The target is SAMN03080599_00457, a UPF0102 protein from Acidaminobacter, or possibly one domain of it. The site is the exposed edge of a β-sheet near its C-terminus, together with the flanking helices and loops. The binder is a 69-residue minibinder.

Target sequence: MKRSNIIGAMGEEKAAAFLAADGHEILCRNFRVPGAEIDLITMKNKILYIIEVKASRTKDEDYELLERVDSRKIMRMKKAAGRYLSEHPVYYTEMRMSFLTIQGVGRPSPLIQFIDGSE

Starting binder sequence: PELTAIHTSSLHVRAVVLESEGKRVRFRALSSADRIVPVDIRLFFSDGSRVRVPLRVRRSFDVSVDGNQ

Computed backbone of the complex, before any changes:
Amino acid sequence: MKRSNIIGAMGEEKAAAFLAADGHEILCRNFRVPGAEIDLITMKNKILYIIEVKASRTKDEDYELLERVDSRKIMRMKKAAGRYLSEHPVYYTEMRMSFLTIQGVGRPSPLIQFIDGSE
Amino acid sequence: PELTAIHTSSLHVRAVVLESEGKRVRFRALSSADRIVPVDIRLFFSDGSRVRVPLRVRRSFDVSVDGNQ
Repeated sequence: MKRSNIIGAMGEEKAAAFLAADGHEILCRNFRVPGAEIDLITMKNKILYIIEVKASRTKDEDYELLERVDSRKIMRMKKAAGRYLSEHPVYYTEMRMSFLTIQGVGRPSPLIQFIDGSE
Repeated sequence: PELTAIHTSSLHVRAVVLESEGKRVRFRALSSADRIVPVDIRLFFSDGSRVRVPLRVRRSFDVSVDGNQ
């Protein structure tokens, strides 16, 4: 496995653990079909979360990890969510496109930021 | 205890930690929106405690939180 894949896998493990501890039910990890990828899909309080995870070994500025959230990214996440739901219908009252960053993965005291997309 | 996570309830708002010592945290709240954005920020600490910081973010400003109060 490439070194970047290892950091990503560590980040996704930490993201899942954080979300579970915060009351999320993990519905799917690494949903991958042609043309669609979602890192985590969770449910909490009937809200369906479509989550992109970005992890870094460094504790550099959060700006770099989050600068890439734009309308094209959101549209791709919505399309991927539609693919997931066509195969796994679930009840929910709201869907949120969310982002989770982890600074300092593999170092002491990593920091998670979860941006849950409610607006 | 130390800060382990930040939860931000808006796609437009993110936090950058400036200083963190125990439960005393200073962070910069940044908004990419052209309007005032109401947001709930929750700070998570290694002892399991959480601090809720409701904000209205215009562009950028610094916030200091004492998680012991």

All structures and effects on binding described here are computed, not measured.

At the start, the binder's first strand extends the target's sheet, with T4, I6 and T8 making backbone hydrogen bonds along target I112, F114 and D116. Binder A5 and F44 rest on target F18, while binder R42 and R50 form salt bridges with target D22. The binder's second strand reaches target Y63 and L66.

## Trial 1: H7W/F44H

H7W/F44H leaves predicted affinity about the same, and the starting design stays. On the first strand, tryptophan reproduces the histidine's packing against target F114 and D116 and its hydrogen bond to D116. On the fourth, H44 keeps target F18 but loses D22. Binder L30 also parts from target Y63.

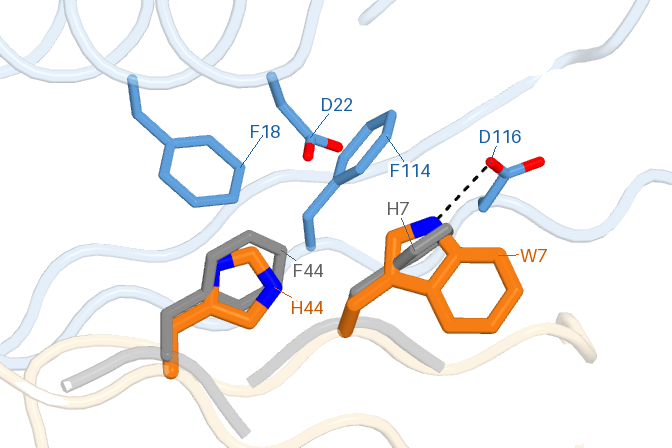
H7W/F44H near target F18, D22, F114 and D116, with old side chains gray, new ones orange and target residues blue. The close-ups each come from a single predicted structure, whose polar contacts are dashed; the text follows the consensus of the predictions, so the two can differ.

## Trial 2: T8I

T8I is predicted to improve binding and is carried forward. This first-strand residue keeps its backbone hydrogen bonds to target F114 and D116, while its packing shifts from I115 to Q113. Binder L30 loses target Y63. Isoleucine retains threonine's strand-friendly β-branching with a larger, nonpolar side chain, which may fit better against the neighbouring strand.

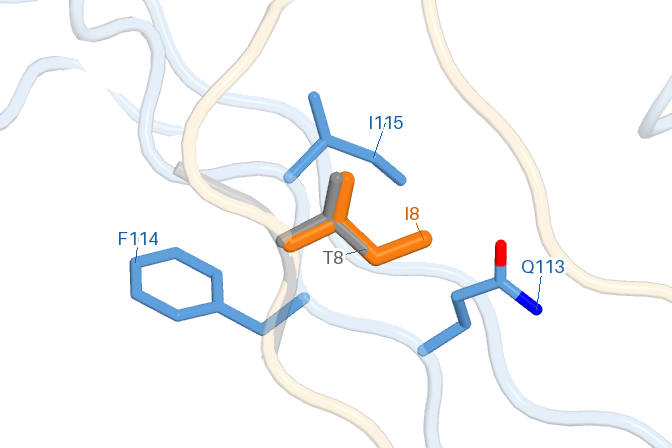
T8I beside target Q113, F114 and I115.

## Trial 3: H7K

H7K makes no clear difference in silico and is not kept. Lysine still lies against target F114, but trades the histidine's contacts with D116 for a salt bridge to D22, and binder S9 gains backbone bonds to target S118 and E119. The new positive charge also sits near target K44, which may offset these gains.

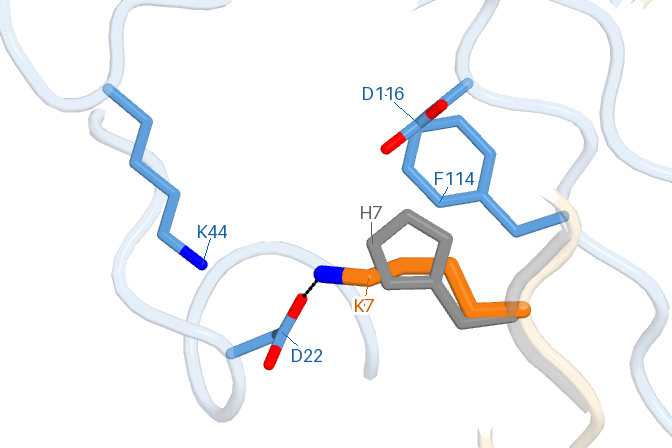
H7K among target D22, K44, F114 and D116.

## Trial 4: S9V

With S9V, predicted binding matches that of the best design so far, so serine stays. This loop position loses a hydrogen bond involving the backbone with target S118, and valine only grazes R96 and D116. Neighbouring binder S10 picks up a backbone bond to target D116, perhaps compensating.

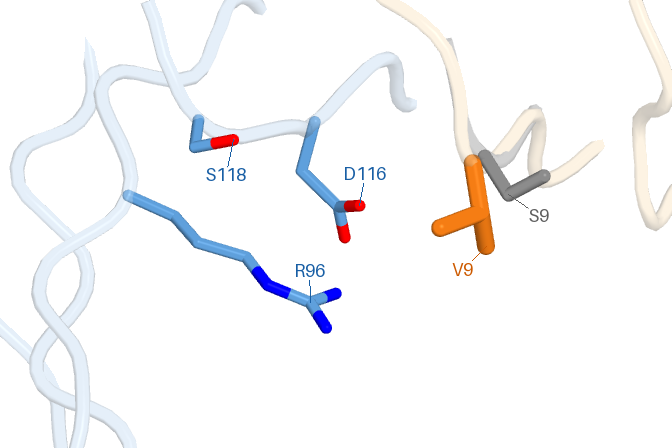
S9V with target R96, D116 and S118.

## Trial 5: A15V

A15V has no appreciable effect on predicted affinity and is dropped. This second-strand residue makes a backbone hydrogen bond to target Q113, which either amino acid can supply. Nearby packing is reshuffled, with binder I6 taking up target Q113 as binder I8 moves to target I115.

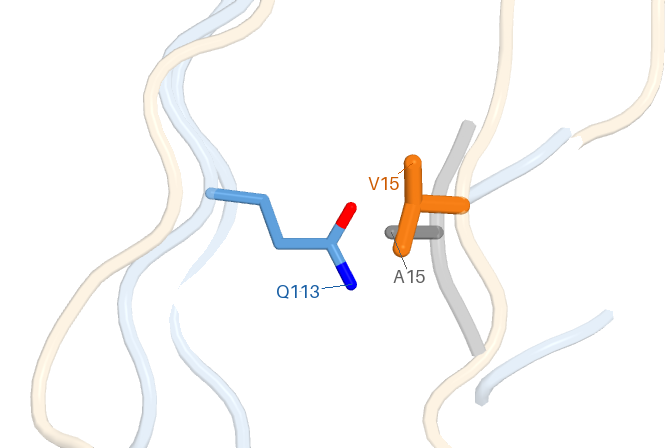
A15V next to target Q113.

## Trial 6: L3W/V37Y

L3W/V37Y is predicted to impair binding severely and is discarded. In the binder's N-terminal loop, tryptophan contacts target L111 as leucine does. Position 37, on the fourth strand, has no lasting target contact before or after. The contacts do not explain the loss. Either bulky ring might strain the binder, but their effects cannot be separated.

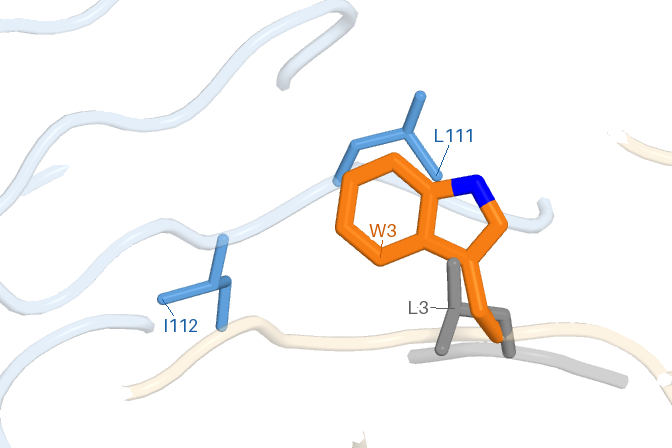
L3W beside target L111 and I112.

## Trial 7: R35H

Predicted affinity is essentially unchanged by R35H, and arginine remains. Neither side chain engages the target consistently from this binder loop, which probably explains why removing the charge matters so little.

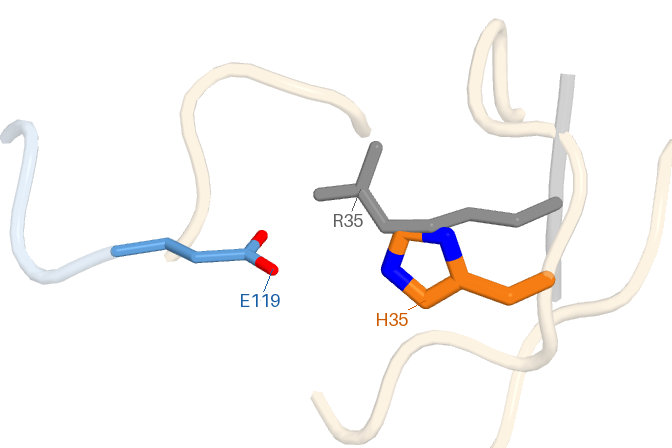
R35H shown with target E119.

## Trial 8: S10N

S10N outperforms the best design so far in silico and joins T8I. Serine in this loop only brushes target I115, D116, S118 and E119, and asparagine is similarly marginal against I115, D116 and E119. No new contact accounts for the gain. Asparagine readily adopts turn conformations, so it may suit the loop's shape.

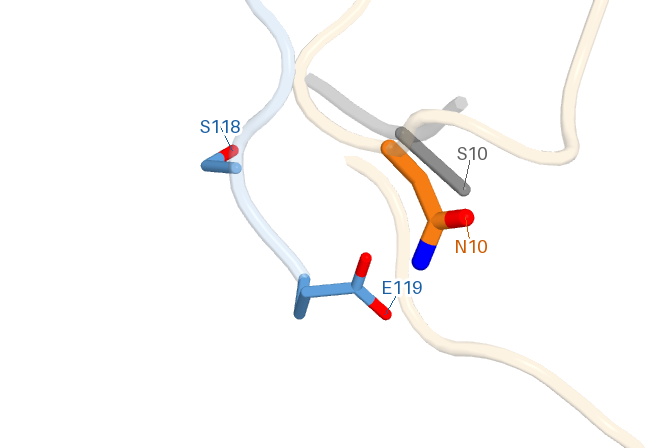
S10N near target S118 and E119.

## Trial 9: V16R/F61R

Predicted affinity is higher with V16R/F61R, and both mutations are carried forward. On the second strand, V16 hardly reaches target L66, whereas the longer arginine lies against D62 and forms a salt bridge with it. Binder R14 also gains packing against target L65. Position 61, on the sixth strand, has no steady target contact as either residue. Pairing with the acidic helix residue is the more visible explanation, but neither mutation is tested alone.

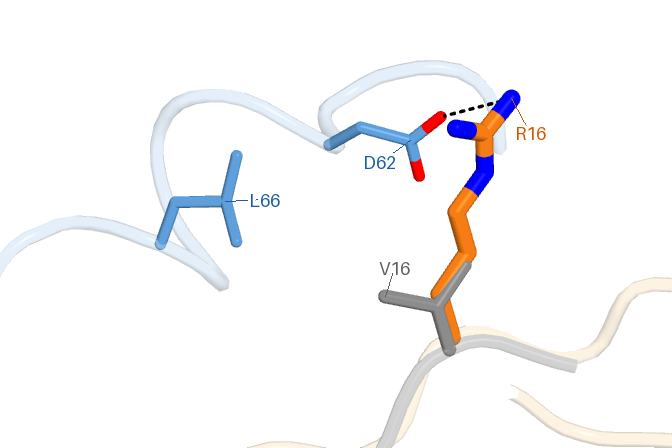
V16R with target D62 and L66.

## Trial 10: I8V

I8V performs about as well in silico as the best design so far, which keeps its isoleucine. Valine, also β-branched, preserves the strand pairing and the packing that I8 now makes with target Q113 and I115. Binder R16 loses its salt bridge to target D62 at no evident cost, suggesting that the bridge is dispensable.

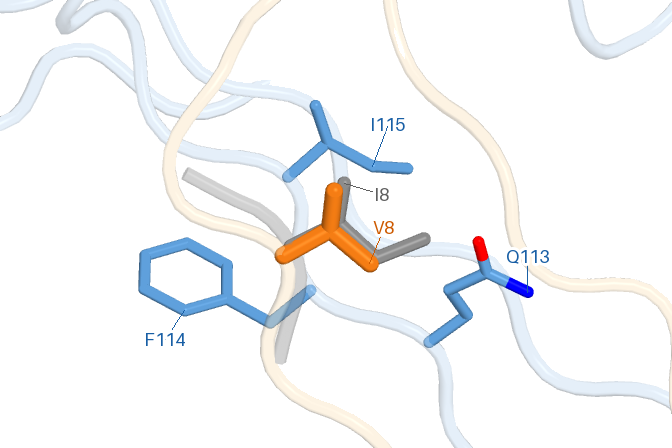
I8V against target Q113, F114 and I115.

## Trial 11: F44Y

F44Y is predicted to leave binding much as it is and is not adopted. The ring still rests on target F18 and D22, and the added hydroxyl hydrogen-bonds to D22. That bond may do little more than replace those both groups would make with water.

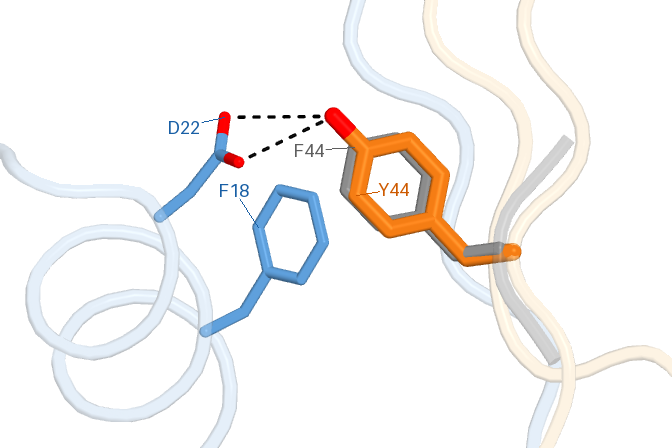
F44Y beside target F18 and D22.

## Trial 12: N10S/R14E

N10S/R14E produces no net change in predicted affinity, so N10 and R14 stay. The restored serine makes backbone hydrogen bonds to target D116 and G117. On the second strand, glutamate contacts target L66, giving up the arginine's packing against L65 and I115 and its bond to the L65 backbone. Since S10N helps on its own in trial 8, the two mutations may offset each other, or that benefit may depend on context.

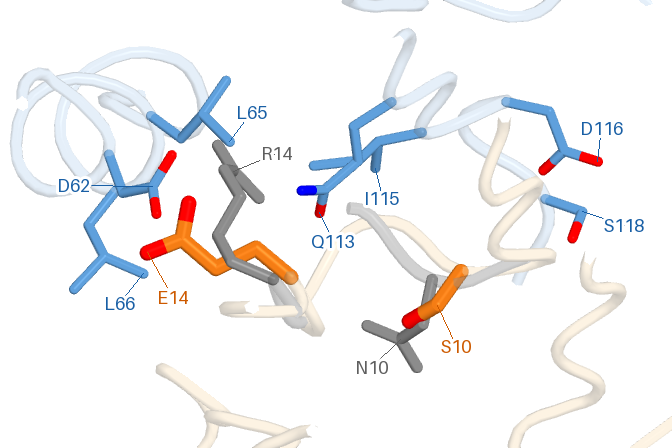
N10S/R14E with target D62, L65, L66, Q113, I115, D116 and S118.

## Trial 13: I8Y/L11I

I8Y/L11I underperforms in silico and is rejected. Tyrosine keeps the contacts of I8 and adds a hydrogen bond to target Q113, but binder A15 loses its own bond to that residue. In the loop, I11 gives up the leucine's packing against target F99 and G117 for a backbone bond to S118. Lost hydrophobic contact with F99 is a plausible cause, although the large tyrosine could also contribute.

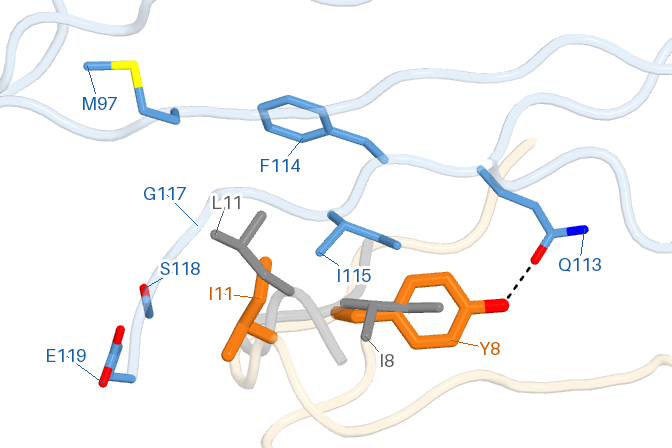
I8Y/L11I with target M97, Q113, F114, I115, G117, S118 and E119.

## Trial 14: A15V

A15V, now in the presence of N10, R16 and R61, is again neutral for predicted binding, and alanine stays. The backbone bond to target Q113 persists, and binder I6 again replaces I8 against that residue. Binder R14 loses its packing against target L65. Valine's extra methyl groups find no partner on the target.

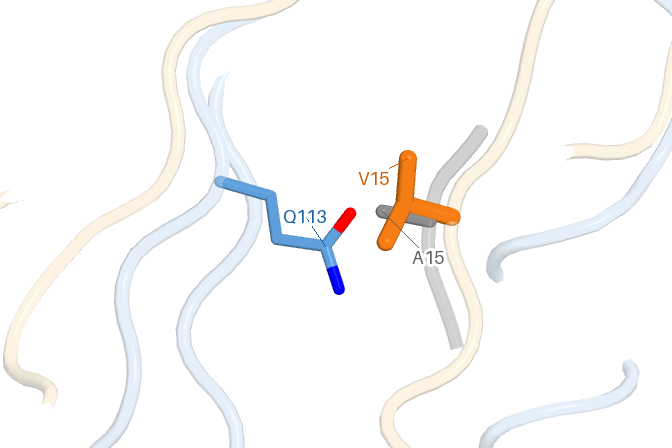
A15V alongside target Q113.

## Trial 15: H7K/R42Y

H7K/R42Y comes out level with the best design so far in silico and is set aside. Lysine again bridges to target D22 near K44, losing the hydrogen bond to D116. On the fourth strand, tyrosine removes the arginine's positive charge from beside target K44 but makes no stable contact. One repulsion may simply replace another. Binder R14 also loses target L65, and R16 its salt bridge.

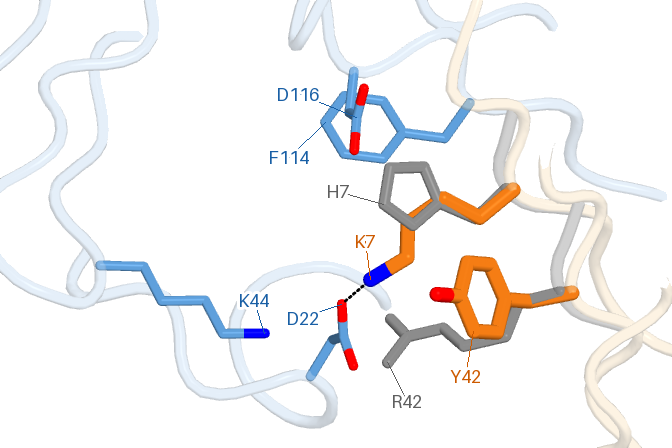
H7K/R42Y among target D22, K44, F114 and D116.

## Trial 16: S32T

Predicted affinity holds steady with S32T, which is not retained. Serine in this loop scarcely meets target R68, while threonine packs against it and adds a backbone hydrogen bond. Losses elsewhere may cancel this: binder H7 and I8 stop packing against target D116 and Q113, respectively, and binder R16 loses its salt bridge.

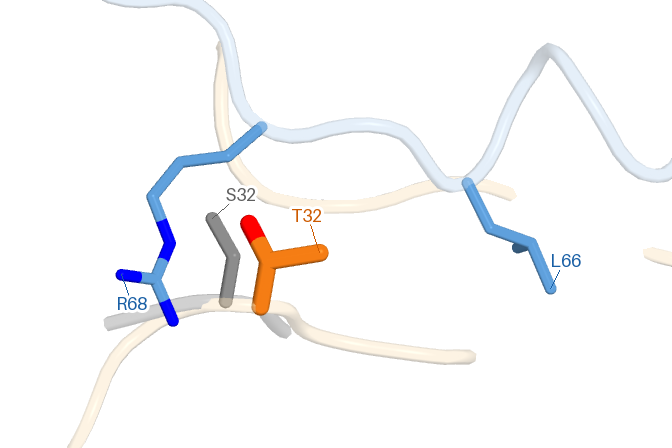
S32T near target L66 and R68.

## Trial 17: H7S/R42D

H7S/R42D is predicted neither to improve nor to impair binding and is not kept. The short serine loses target D116 and only skims F114. Aspartate removes the like-charge pairing with target K44 without forming a salt bridge to it. Relief of repulsion may balance the lost packing, or both positions may contribute little.

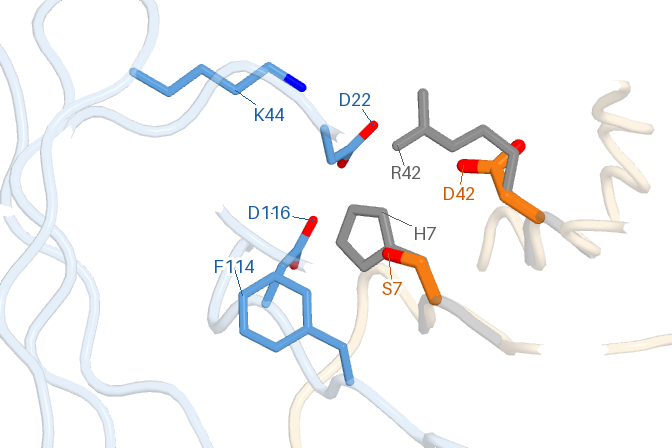
H7S/R42D with target D22, K44, F114 and D116.

## Trial 18: I8N

I8N gives similar predicted affinity, and isoleucine remains. Asparagine keeps the strand pairing and the contact with target I115, and hydrogen-bonds to Q113 instead of packing against it. Binder S9 gains backbone bonds to target S118 and E119. Polar interactions can apparently substitute here, so hydrophobicity alone does not describe what position 8 needs.

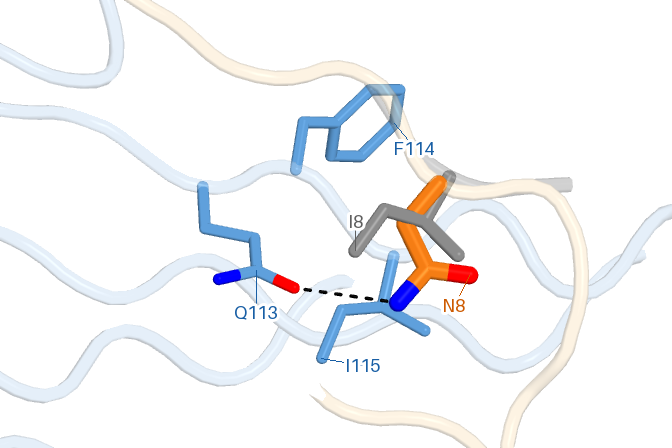
I8N beside target Q113, F114 and I115.

## Trial 19: S9R

S9R leaves predicted binding about where it is and is not carried forward. Serine now makes only fleeting contact with target D116, and arginine brings a positive charge close to R96. New packing of binder R16 against target Y63 and of binder V17 against target L111 may counter any repulsion.

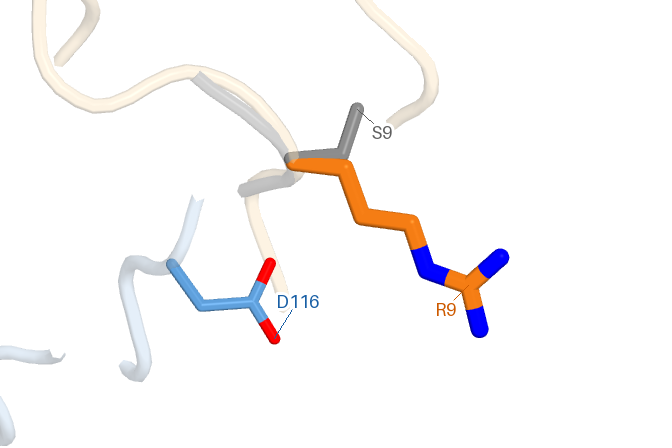
S9R near target D116.

## What the target favors

The best design overall carries T8I/S10N/V16R/F61R. Its predicted affinity is much higher than that of the start, and its interface is modelled with confidence.

Final binder sequence: PELTAIHISNLHVRARVLESEGKRVRFRALSSADRIVPVDIRLFFSDGSRVRVPLRVRRSRDVSVDGNQ

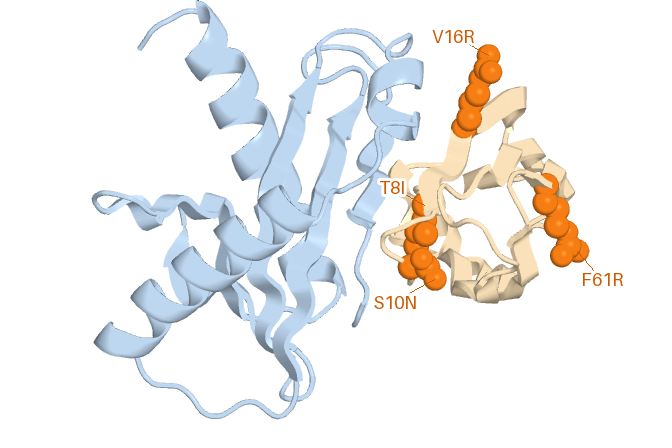
The whole final complex, with the target pale blue, the binder pale orange and side chains that differ from the start as orange spheres.

The predictions favor a binder that extends the target's sheet, pairing the backbones of positions 4, 6 and 8 with target I112, F114 and D116. Nonpolar side chains surround this strand: binder L3 on target L111, binder A5 and F44 on target F18, and binder L11 on target F99. Position 44 accepts other aromatic rings. Binder R50, never varied, pairs with target D22.

At binder position 8, isoleucine is favored over threonine, with valine and asparagine doing about as well as isoleucine. Asparagine is favored at position 10, though perhaps only in some contexts. Arginine at 16 complements target D62, but its benefit is seen only together with F61R, and its salt bridge comes and goes without penalty. Binder positions 7, 9, 15, 32, 35 and 42 tolerate the substitutions tried, and an extra hydrogen bond often brings no predicted gain.

The combinations to avoid are L3W/V37Y above all, and I8Y/L11I. Both put large aromatics in place of aliphatic side chains, and the second also gives up the leucine's contact with target F99.